The target is the lactose-specific IIa component of a PTS system from Coriobacteriales.

Target sequence: MTAEDLEALQLTCFEIIGYVGAAKSSYVGSIAKAKEGDFEGAESLIREGDDNYNRGHSVHMKLLQADAAGDRDPVAPLILLHAEDQMASAETVKILATNLIAVYQELKELQKS

Starting nanobody, numbered sequentially along the chain: EVQLVESGGGLVQPGGSLTLSCAASGFTISDYLMAWYRQAPGKKRELVAGIGTKGSTLYADSVKGRFTISRDNAKNSVYLQMNSLRAEDTAVYYCAAMDYDEGSPEYKRFYWGQGTLVTVSS

Predicted complex (target, then binder):
């Protein structure tokens, strides 16, 4: 792997982290909206998060496709591991956010009594 | 405290040019990957351009040949030269930074600026 190839890989990983970081921020924000009773705003932020996650995932898929085609050296620098751990982190945050939104919805229904 | 402050946005006619600046404070950009993202009204944020610590660049297909990212480590700043602007380039443009020191336990931070608005209109 040349120094130029390594830096191109680093920039690709940065792109993934940027999209996935934006997704995670939206998912966290959705919890705050649900806590305020703004469930339409919460769902909108989930969709915004999903769109950003999918953009990051699409970039990551290009790396997987290049690996399968033998079009890149089989190297995993730490920034690639970081990009992948941020993808997993965003997926986990989404699961928690959607469940917390549901809990806030049930709490609001109970308060009607 | 880490800050990224974008400037240079404004109203410009189609076919025109603008230069955006991103000034960093609270850290030195020399060891940071730097990028510009944009978000049009009602649209999702998207990558525009990125630049590595040694000068490698990455561009979205929609801006290749029209936009140029550059860095000036001495001024702690990153620039986006935007030429041949189109209506679809209208967006808030955000600067982003990420530390790439794999040996540091404090690495893994990315930072966003507050954005600067670019409007391309007749």
């Amino acid at each position: 792997m040349t120094a130029e190839d390594l830096e191109a890989l680093q920039l690709t990983c940065f792109e993934i982290i940027g999209y996935v970081g934006a997704a995670k921020s939206s998912y966290v924000g959705s919890i705050a909206k649900a806590k305020e009773g703004d469930f339409e705003g919460a769902e909108s932020l989930i969709r915004e998060g999903d769109d950003n996650y999918n953009r990051g995932h699409s970039v990551h898929m290009k790396l997987l496709q290049a690996d399968a085609a033998g079009d890149r050296d089989p190297v995993a620098p730490l920034i690639l591991l970081h990009a992948e751990d941020q993808m997993a982190s965003a997926e986990t945050v989404k699961i928690l956010a959607t469940n917390l939104i549901a809990v806030y919805q049930e709490l609001k229904e109970l308060q009607k009594s | 405290e880490v800050q990224l402050v974008e400037s240079g946005g404004g109203l410009v006619q189609p076919g025109g040019s603008l230069t955006l600046s991103c000034a960093a404070s609270g850290f030195t950009i020399s060891d940071y990957l730097m990028a510009w993202y944009r978000q049009a009204p009602g649209k999702k944020r998207e990558l525009v351009a990125g630049i590595g610590t040694k000068g490698s660049t990455l561009y979205a297909d929609s801006v290749k040949g029209r936009f140029t990212i550059s860095r000036d480590n001495a001024k702690n700043s990153v620039y986006l030269q935007m030429n041949s602007l189109r209506a679809e380039d209208t967006a808030v443009y955000y600067c982003a930074a990420m530390d790439y020191d794999e040996g540091s336990p404090e690495y893994k931070r990315f930072y966003w600026g507050q954005g600067t608005l670019v409007t391309v209109s007749s």

Every structure here is computer-generated, and every effect on binding is predicted from those structures rather than measured.

The first step mutates the binder's leucine 33 to valine, and predicted affinity decreases sharply. Leu33, in CDR1, rests against target Phe14. Valine is shorter and branches nearer the backbone, so it may fit that ring poorly. The variant cannot be placed reliably, and the starting design remains the running best.

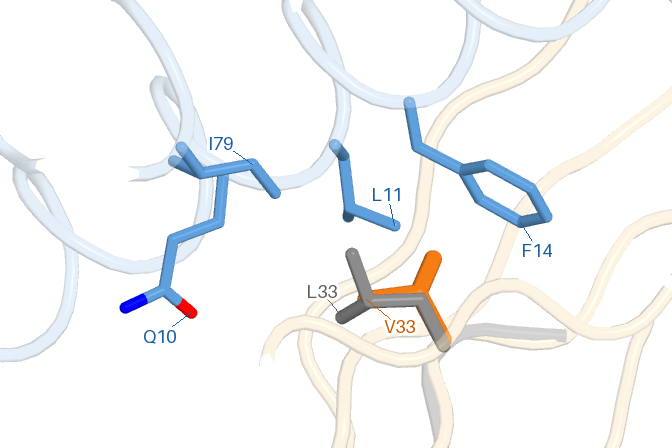
Leucine 33 to valine, overlaid on the earlier pose near target Phe14, with the old side chain gray, the new one orange and target residues blue. Only one of the repeated predictions is pictured each time, with dashes for its possible hydrogen bonds; the text counts only contacts that most of the models share.

Next come glycine 50 to glutamate, isoleucine 51 to tyrosine and lysine 108 to alanine. The variant is predicted to bind better and becomes the running best. In CDR2, Gly50 only grazes target Leu11, whereas Glu50 lies against Leu11 and Phe14 and hydrogen-bonds to the Glu15 backbone. Position 51 stays marginal. In CDR3, Ala108 trades lysine's packing against target His82 for a backbone hydrogen bond. Filling space at position 50 plausibly outweighs losses elsewhere, including binder Lys44's salt bridge to target Asp51, but no mutation is tested alone.

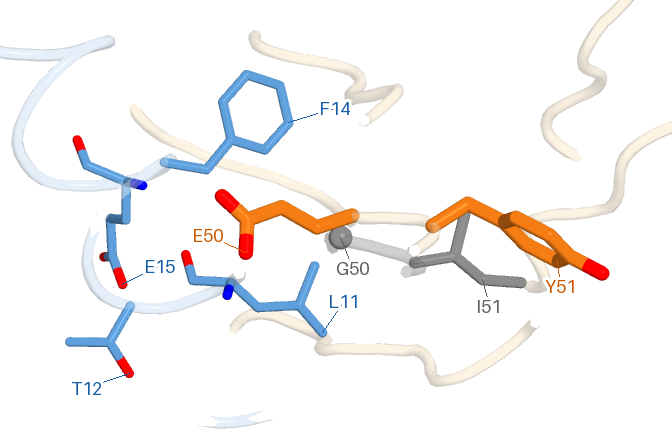
Glycine 50 to glutamate and isoleucine 51 to tyrosine, with target Leu11, Phe14 and Glu15.

Changing leucine 58 to lysine makes the modelled interaction much weaker. This CDR2 leucine meets target Leu11, and the variant has no dependable pose. A charged group is probably a poor substitute in a contact between two hydrophobic side chains.

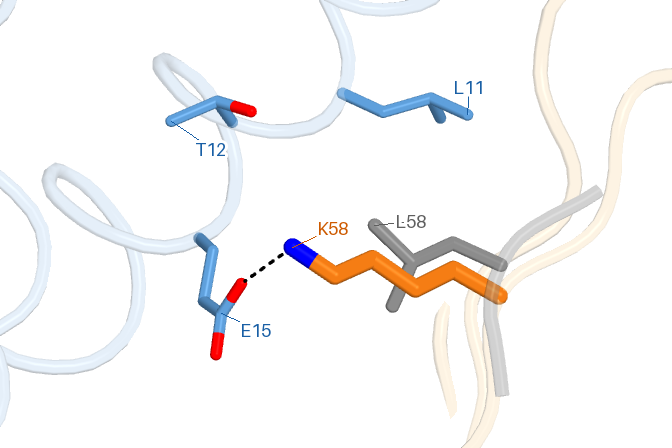
Leucine 58 to lysine, beside target Leu11, Thr12 and Glu15.

Serine 56 to lysine is predicted to impair binding. Ser56, in CDR2, sits against target Glu7 and hydrogen-bonds to it. Lysine offers a complementary charge, yet the binder's placement becomes uncertain, suggesting that a compact hydroxyl suits this spot better.

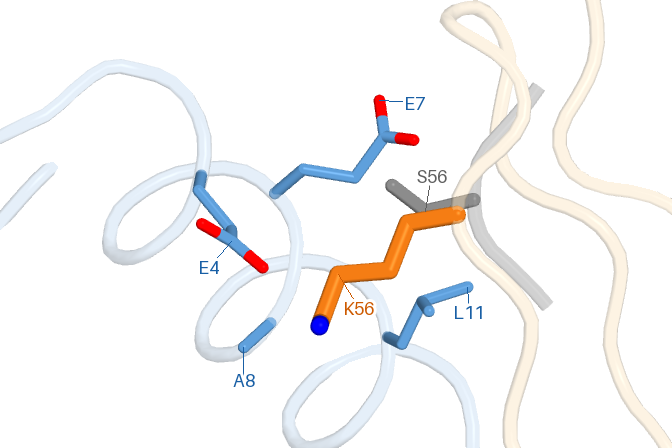
Serine 56 to lysine, near target Glu4 and Glu7.

With threonine 53 to arginine, also in CDR2, predicted affinity decreases. Both residues make a backbone hydrogen bond to target Glu7, and the variant even adds contacts from binder Lys54 to Glu7 and from binder Pro105 to target His82. The contacts do not explain this result.

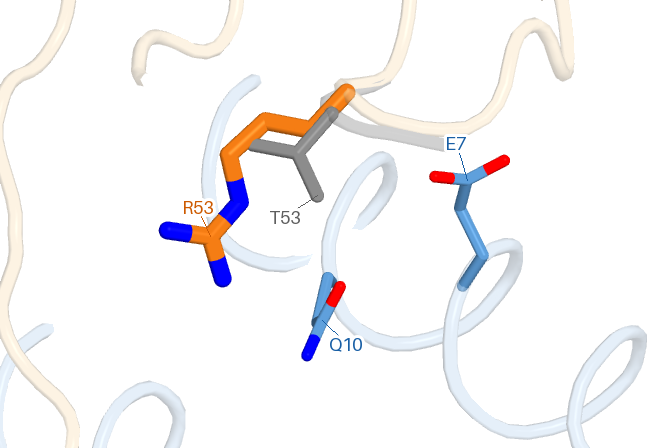
Threonine 53 to arginine, with target Glu7 and Gln10.

The next step combines aspartate 31 to asparagine, tyrosine 100 to leucine and alanine 108 to glycine. By the model, this variant is far less likely to bind. Asp31 in CDR1 has no steady partner, while in CDR3 Tyr100 leans on target Gln10 and Ile79, and Ala108 has its backbone bond to target His82. No convincing pose remains. Glycine may loosen the loop, but the three effects cannot be separated.

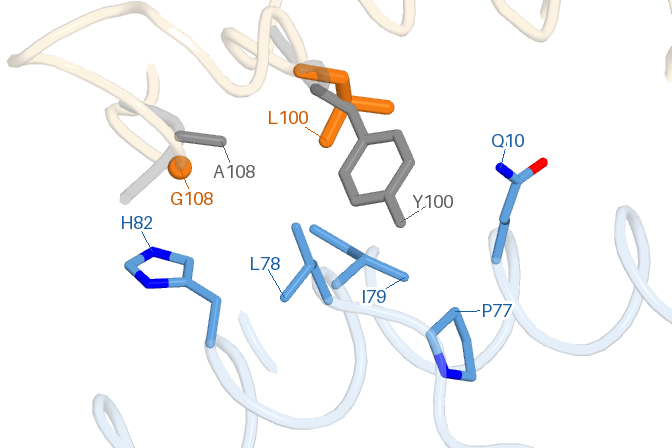
Tyrosine 100 to leucine and alanine 108 to glycine, near target Gln10, Ile79 and His82.

Mutating tyrosine 107 to leucine greatly decreases predicted affinity. This CDR3 tyrosine lies against target His82 and hydrogen-bonds to Asp85. Leucine has neither the ring nor the hydroxyl, which may be why the model cannot settle on a complex.

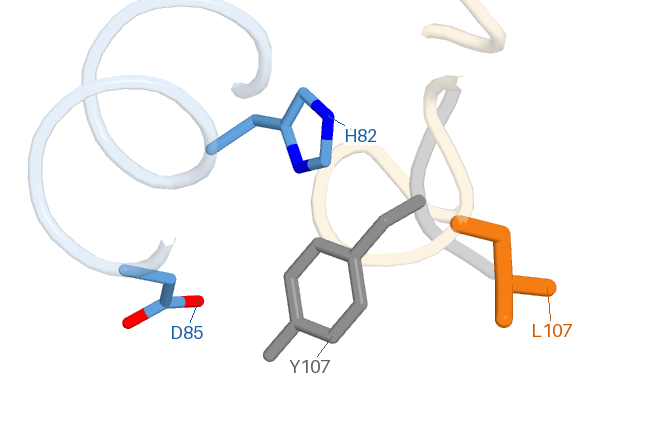
Tyrosine 107 to leucine, overlaid on the earlier pose beside target His82 and Asp85.

Together, alanine 35 to tyrosine, serine 56 to histidine and glutamate 102 to methionine are predicted to impair binding severely. Ala35 in CDR1 touches target Phe14, Ser56 bonds to target Glu7, and Glu102 in CDR3 only brushes target Gln10 and Leu78. Crowding at position 35 or 56 is plausible, though there is no trustworthy pose to confirm it.

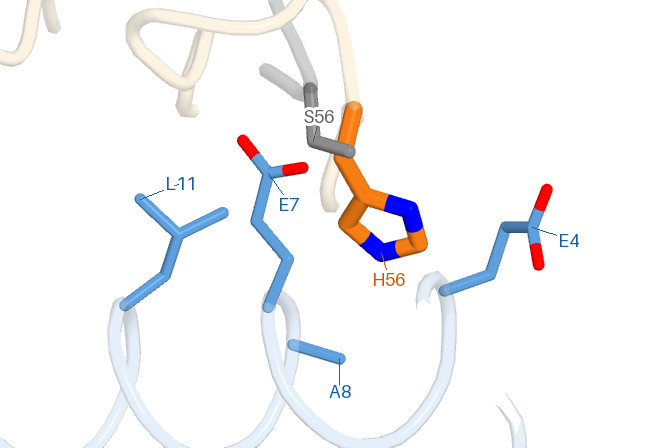
Serine 56 to histidine, near target Glu7, Ala8 and Leu11.

Leucine 33 to isoleucine gives a variant predicted to bind much worse. The contact with target Phe14 gives way to an uncertain placement. Isoleucine matches leucine in size but, like valine, branches at the beta carbon, so shape seems to matter beyond hydrophobicity alone.

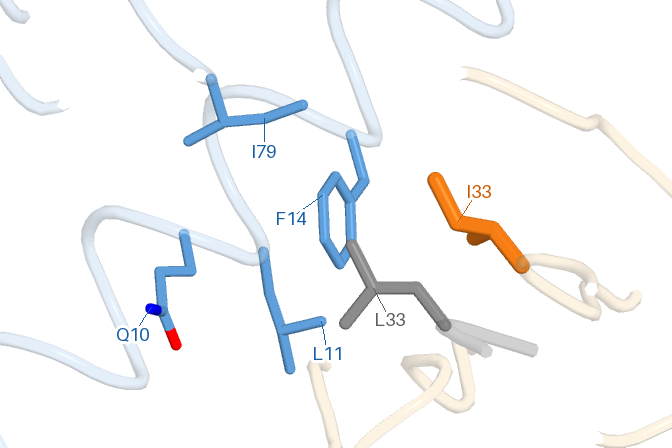
Leucine 33 to isoleucine, with target Gln10, Leu11 and Phe14.

With glycine 55 to lysine, the modelled interaction gets far weaker. Gly55 makes only glancing contact with target Glu7, yet its replacement leaves no reliable pose. Glycine permits backbone angles that other residues resist, and the CDR2 turn may need them.

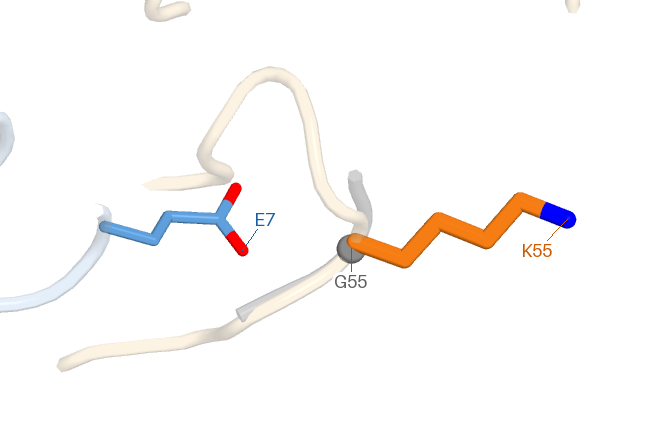
Glycine 55 to lysine, overlaid on the earlier pose by target Glu7.

Tyrosine 100 to valine is predicted to improve binding, and it joins the running best. Tyrosine presses against target Gln10 and Ile79, which valine scarcely reaches. Elsewhere, binder Leu33 gains contact with Gln10, Tyr107 meets target Leu78, and Lys44 recovers its salt bridge to target Asp51, although Leu58 leaves target Leu11. The smaller residue may let the surrounding interface settle better.

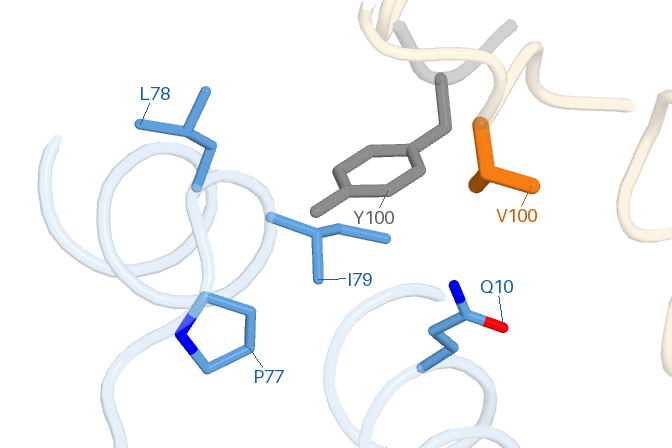
Tyrosine 100 to valine, near target Gln10, Leu78 and Ile79.

Combining glutamate 50 to glycine, serine 56 to isoleucine and phenylalanine 110 to leucine decreases predicted affinity steeply. All three original residues engage one target helix: Glu50 at Leu11, Phe14 and Glu15, Ser56 at Glu7, and CDR3's Phe110 at Phe14, Ile17 and Gly18. The variant cannot be positioned with confidence, perhaps because it gives up packing and hydrogen bonding at once.

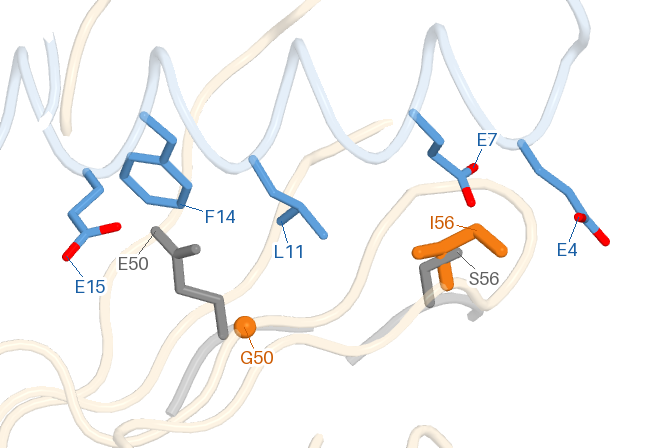
Serine 56 to isoleucine and glutamate 50 to glycine, with target Glu7, Leu11, Phe14 and Glu15.

With alanine 108 to leucine, the modelled interaction gets stronger. Alanine contacts only target His82. Leucine keeps that packing and the backbone hydrogen bond while also reaching target Leu78 and Ile79. Covering these hydrophobic side chains probably accounts for the gain, and the mutation is carried forward.

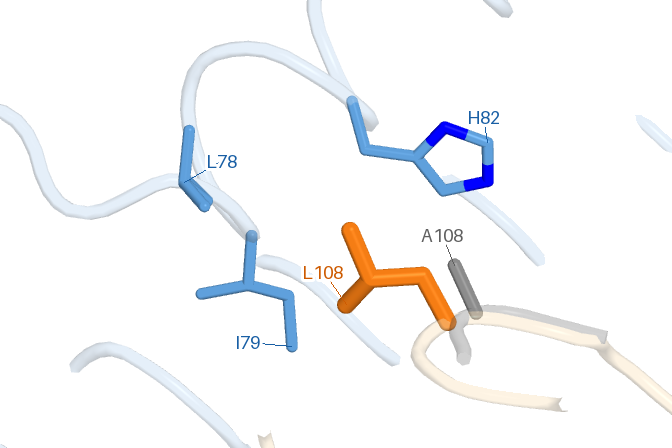
Alanine 108 to leucine, beside target Leu78, Ile79 and His82.

Serine 56 to tryptophan makes binding much less likely, by the model. Serine's close hydrogen bonding with target Glu7 is replaced by no clear arrangement. As with lysine, histidine and isoleucine, the side chain is larger and lacks the hydroxyl, and either difference could matter.

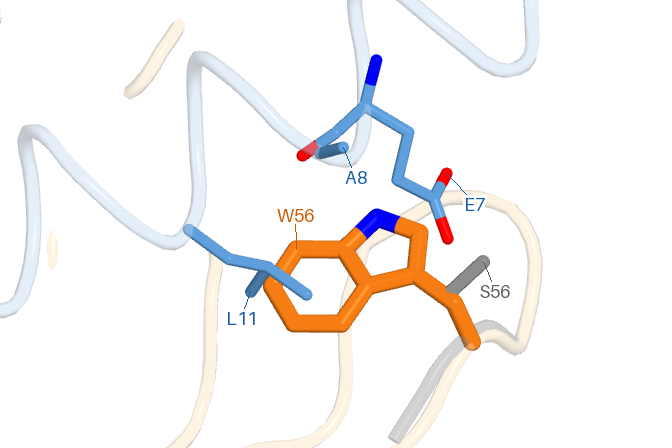
Serine 56 to tryptophan, overlaid on the earlier pose near target Glu7, Ala8 and Leu11.

Another step joins leucine 33 to phenylalanine, tyrosine 51 to valine and phenylalanine 110 to leucine. Predicted affinity is essentially unchanged, so the running best stands. Phe33 adds target Glu7 and Leu11 to the existing contacts with Gln10 and Phe14, while position 51 remains peripheral. Leu110 keeps target Ile17 but loses Phe14 and Gly18. Gains and losses may simply cancel.

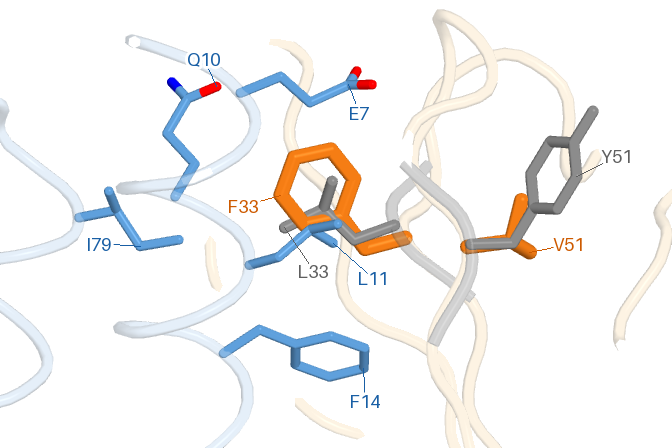
Leucine 33 to phenylalanine and tyrosine 51 to valine, with target Glu7, Gln10, Leu11 and Phe14.

Glycine 52 to tyrosine is predicted to impair binding greatly. Gly52, in CDR2, lies just within reach of target Glu7 and Leu11, and the variant has no well-defined placement. There may be too little room between the loop and the helix for an aromatic ring.

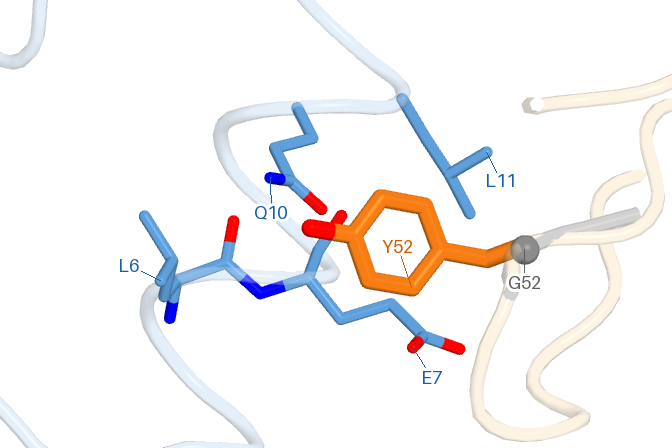
Glycine 52 to tyrosine, overlaid on the earlier pose near target Glu7, Gln10 and Leu11.

A variant carrying glutamate 50 to glycine, lysine 54 to leucine and phenylalanine 110 to leucine is predicted to bind far worse. Gly50 retains only a faint touch on target Leu11, Leu54 in CDR2 preserves lysine's contacts with target Glu7, and Leu110 holds only target Phe14. Since Leu110 is tolerated alongside Phe33 and Val51, suspicion falls on losing Glu50, though this step does not isolate it.

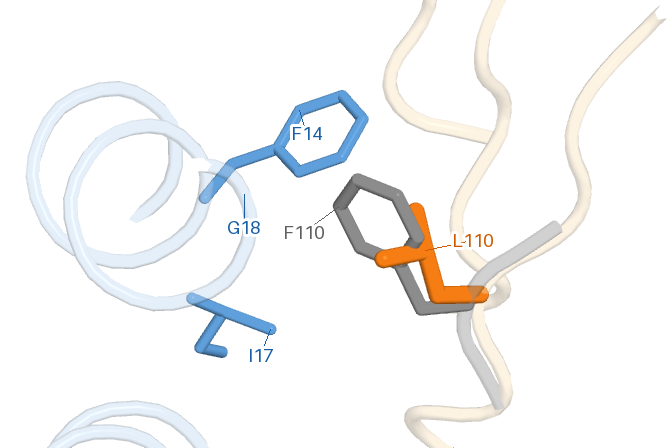
Phenylalanine 110 to leucine, with target Phe14, Ile17 and Gly18.

On mutating glycine 52 to valine, predicted affinity decreases sharply. Glycine's light contact with target Glu7 and Leu11 gives way to an uncertain pose, as it does with tyrosine. Even a modest side chain may crowd the helix or distort CDR2.

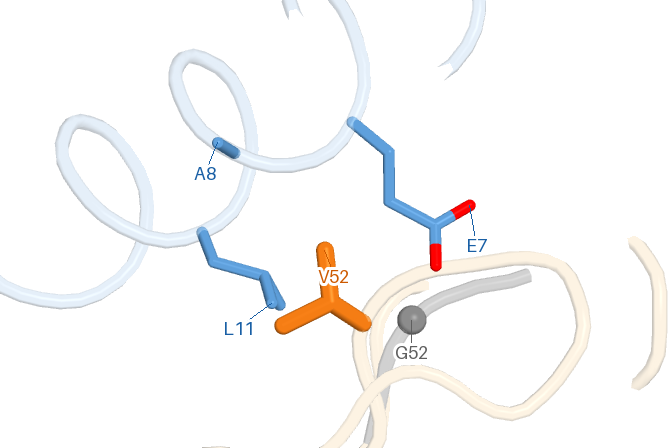
Glycine 52 to valine, overlaid on the earlier pose beside target Glu7, Ala8 and Leu11.

The best design overall differs from the start by glycine 50 to glutamate, isoleucine 51 to tyrosine, tyrosine 100 to valine and lysine 108 to leucine. It is predicted to bind far better than the start, and its interface is modelled with confidence.

Final sequence: EVQLVESGGGLVQPGGSLTLSCAASGFTISDYLMAWYRQAPGKKRELVAEYGTKGSTLYADSVKGRFTISRDNAKNSVYLQMNSLRAEDTAVYYCAAMDVDEGSPEYLRFYWGQGTLVTVSS

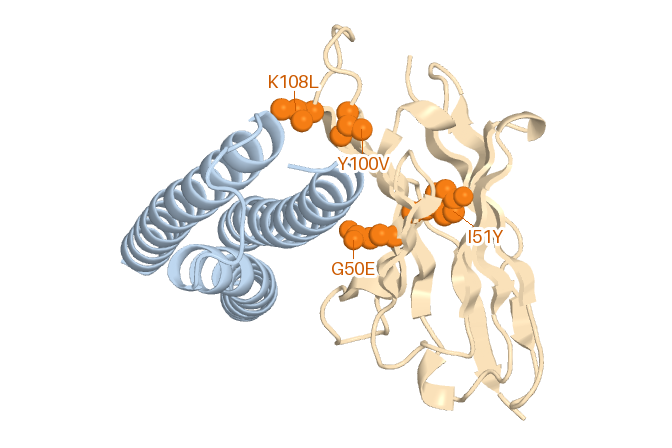
The whole final complex, with the target pale blue, the binder pale orange and the side chains that differ from the start as orange spheres.

The predictions favor a binder that surrounds target Phe14, here with Leu33, Ala35, Glu50, Met98 and Phe110. Position 33 prefers leucine to beta-branched valine or isoleucine, with phenylalanine tolerated in one combination. Position 50 appears to need a side chain that reaches target Leu11 and Phe14, although that evidence comes only from combined mutations.

Beside target Glu7, the model favors a compact CDR2, with glycine at 52 and 55 and serine at 56. Bulk is best avoided at all three. Despite the nearby target glutamates, adding a positive side chain at 53, 55, 56 or 58 decreases predicted affinity in each case.

In CDR3, the predictions favor valine over tyrosine at 100, tyrosine over leucine at 107, and at 108 a hydrophobic side chain long enough to cover target Leu78, Ile79 and His82.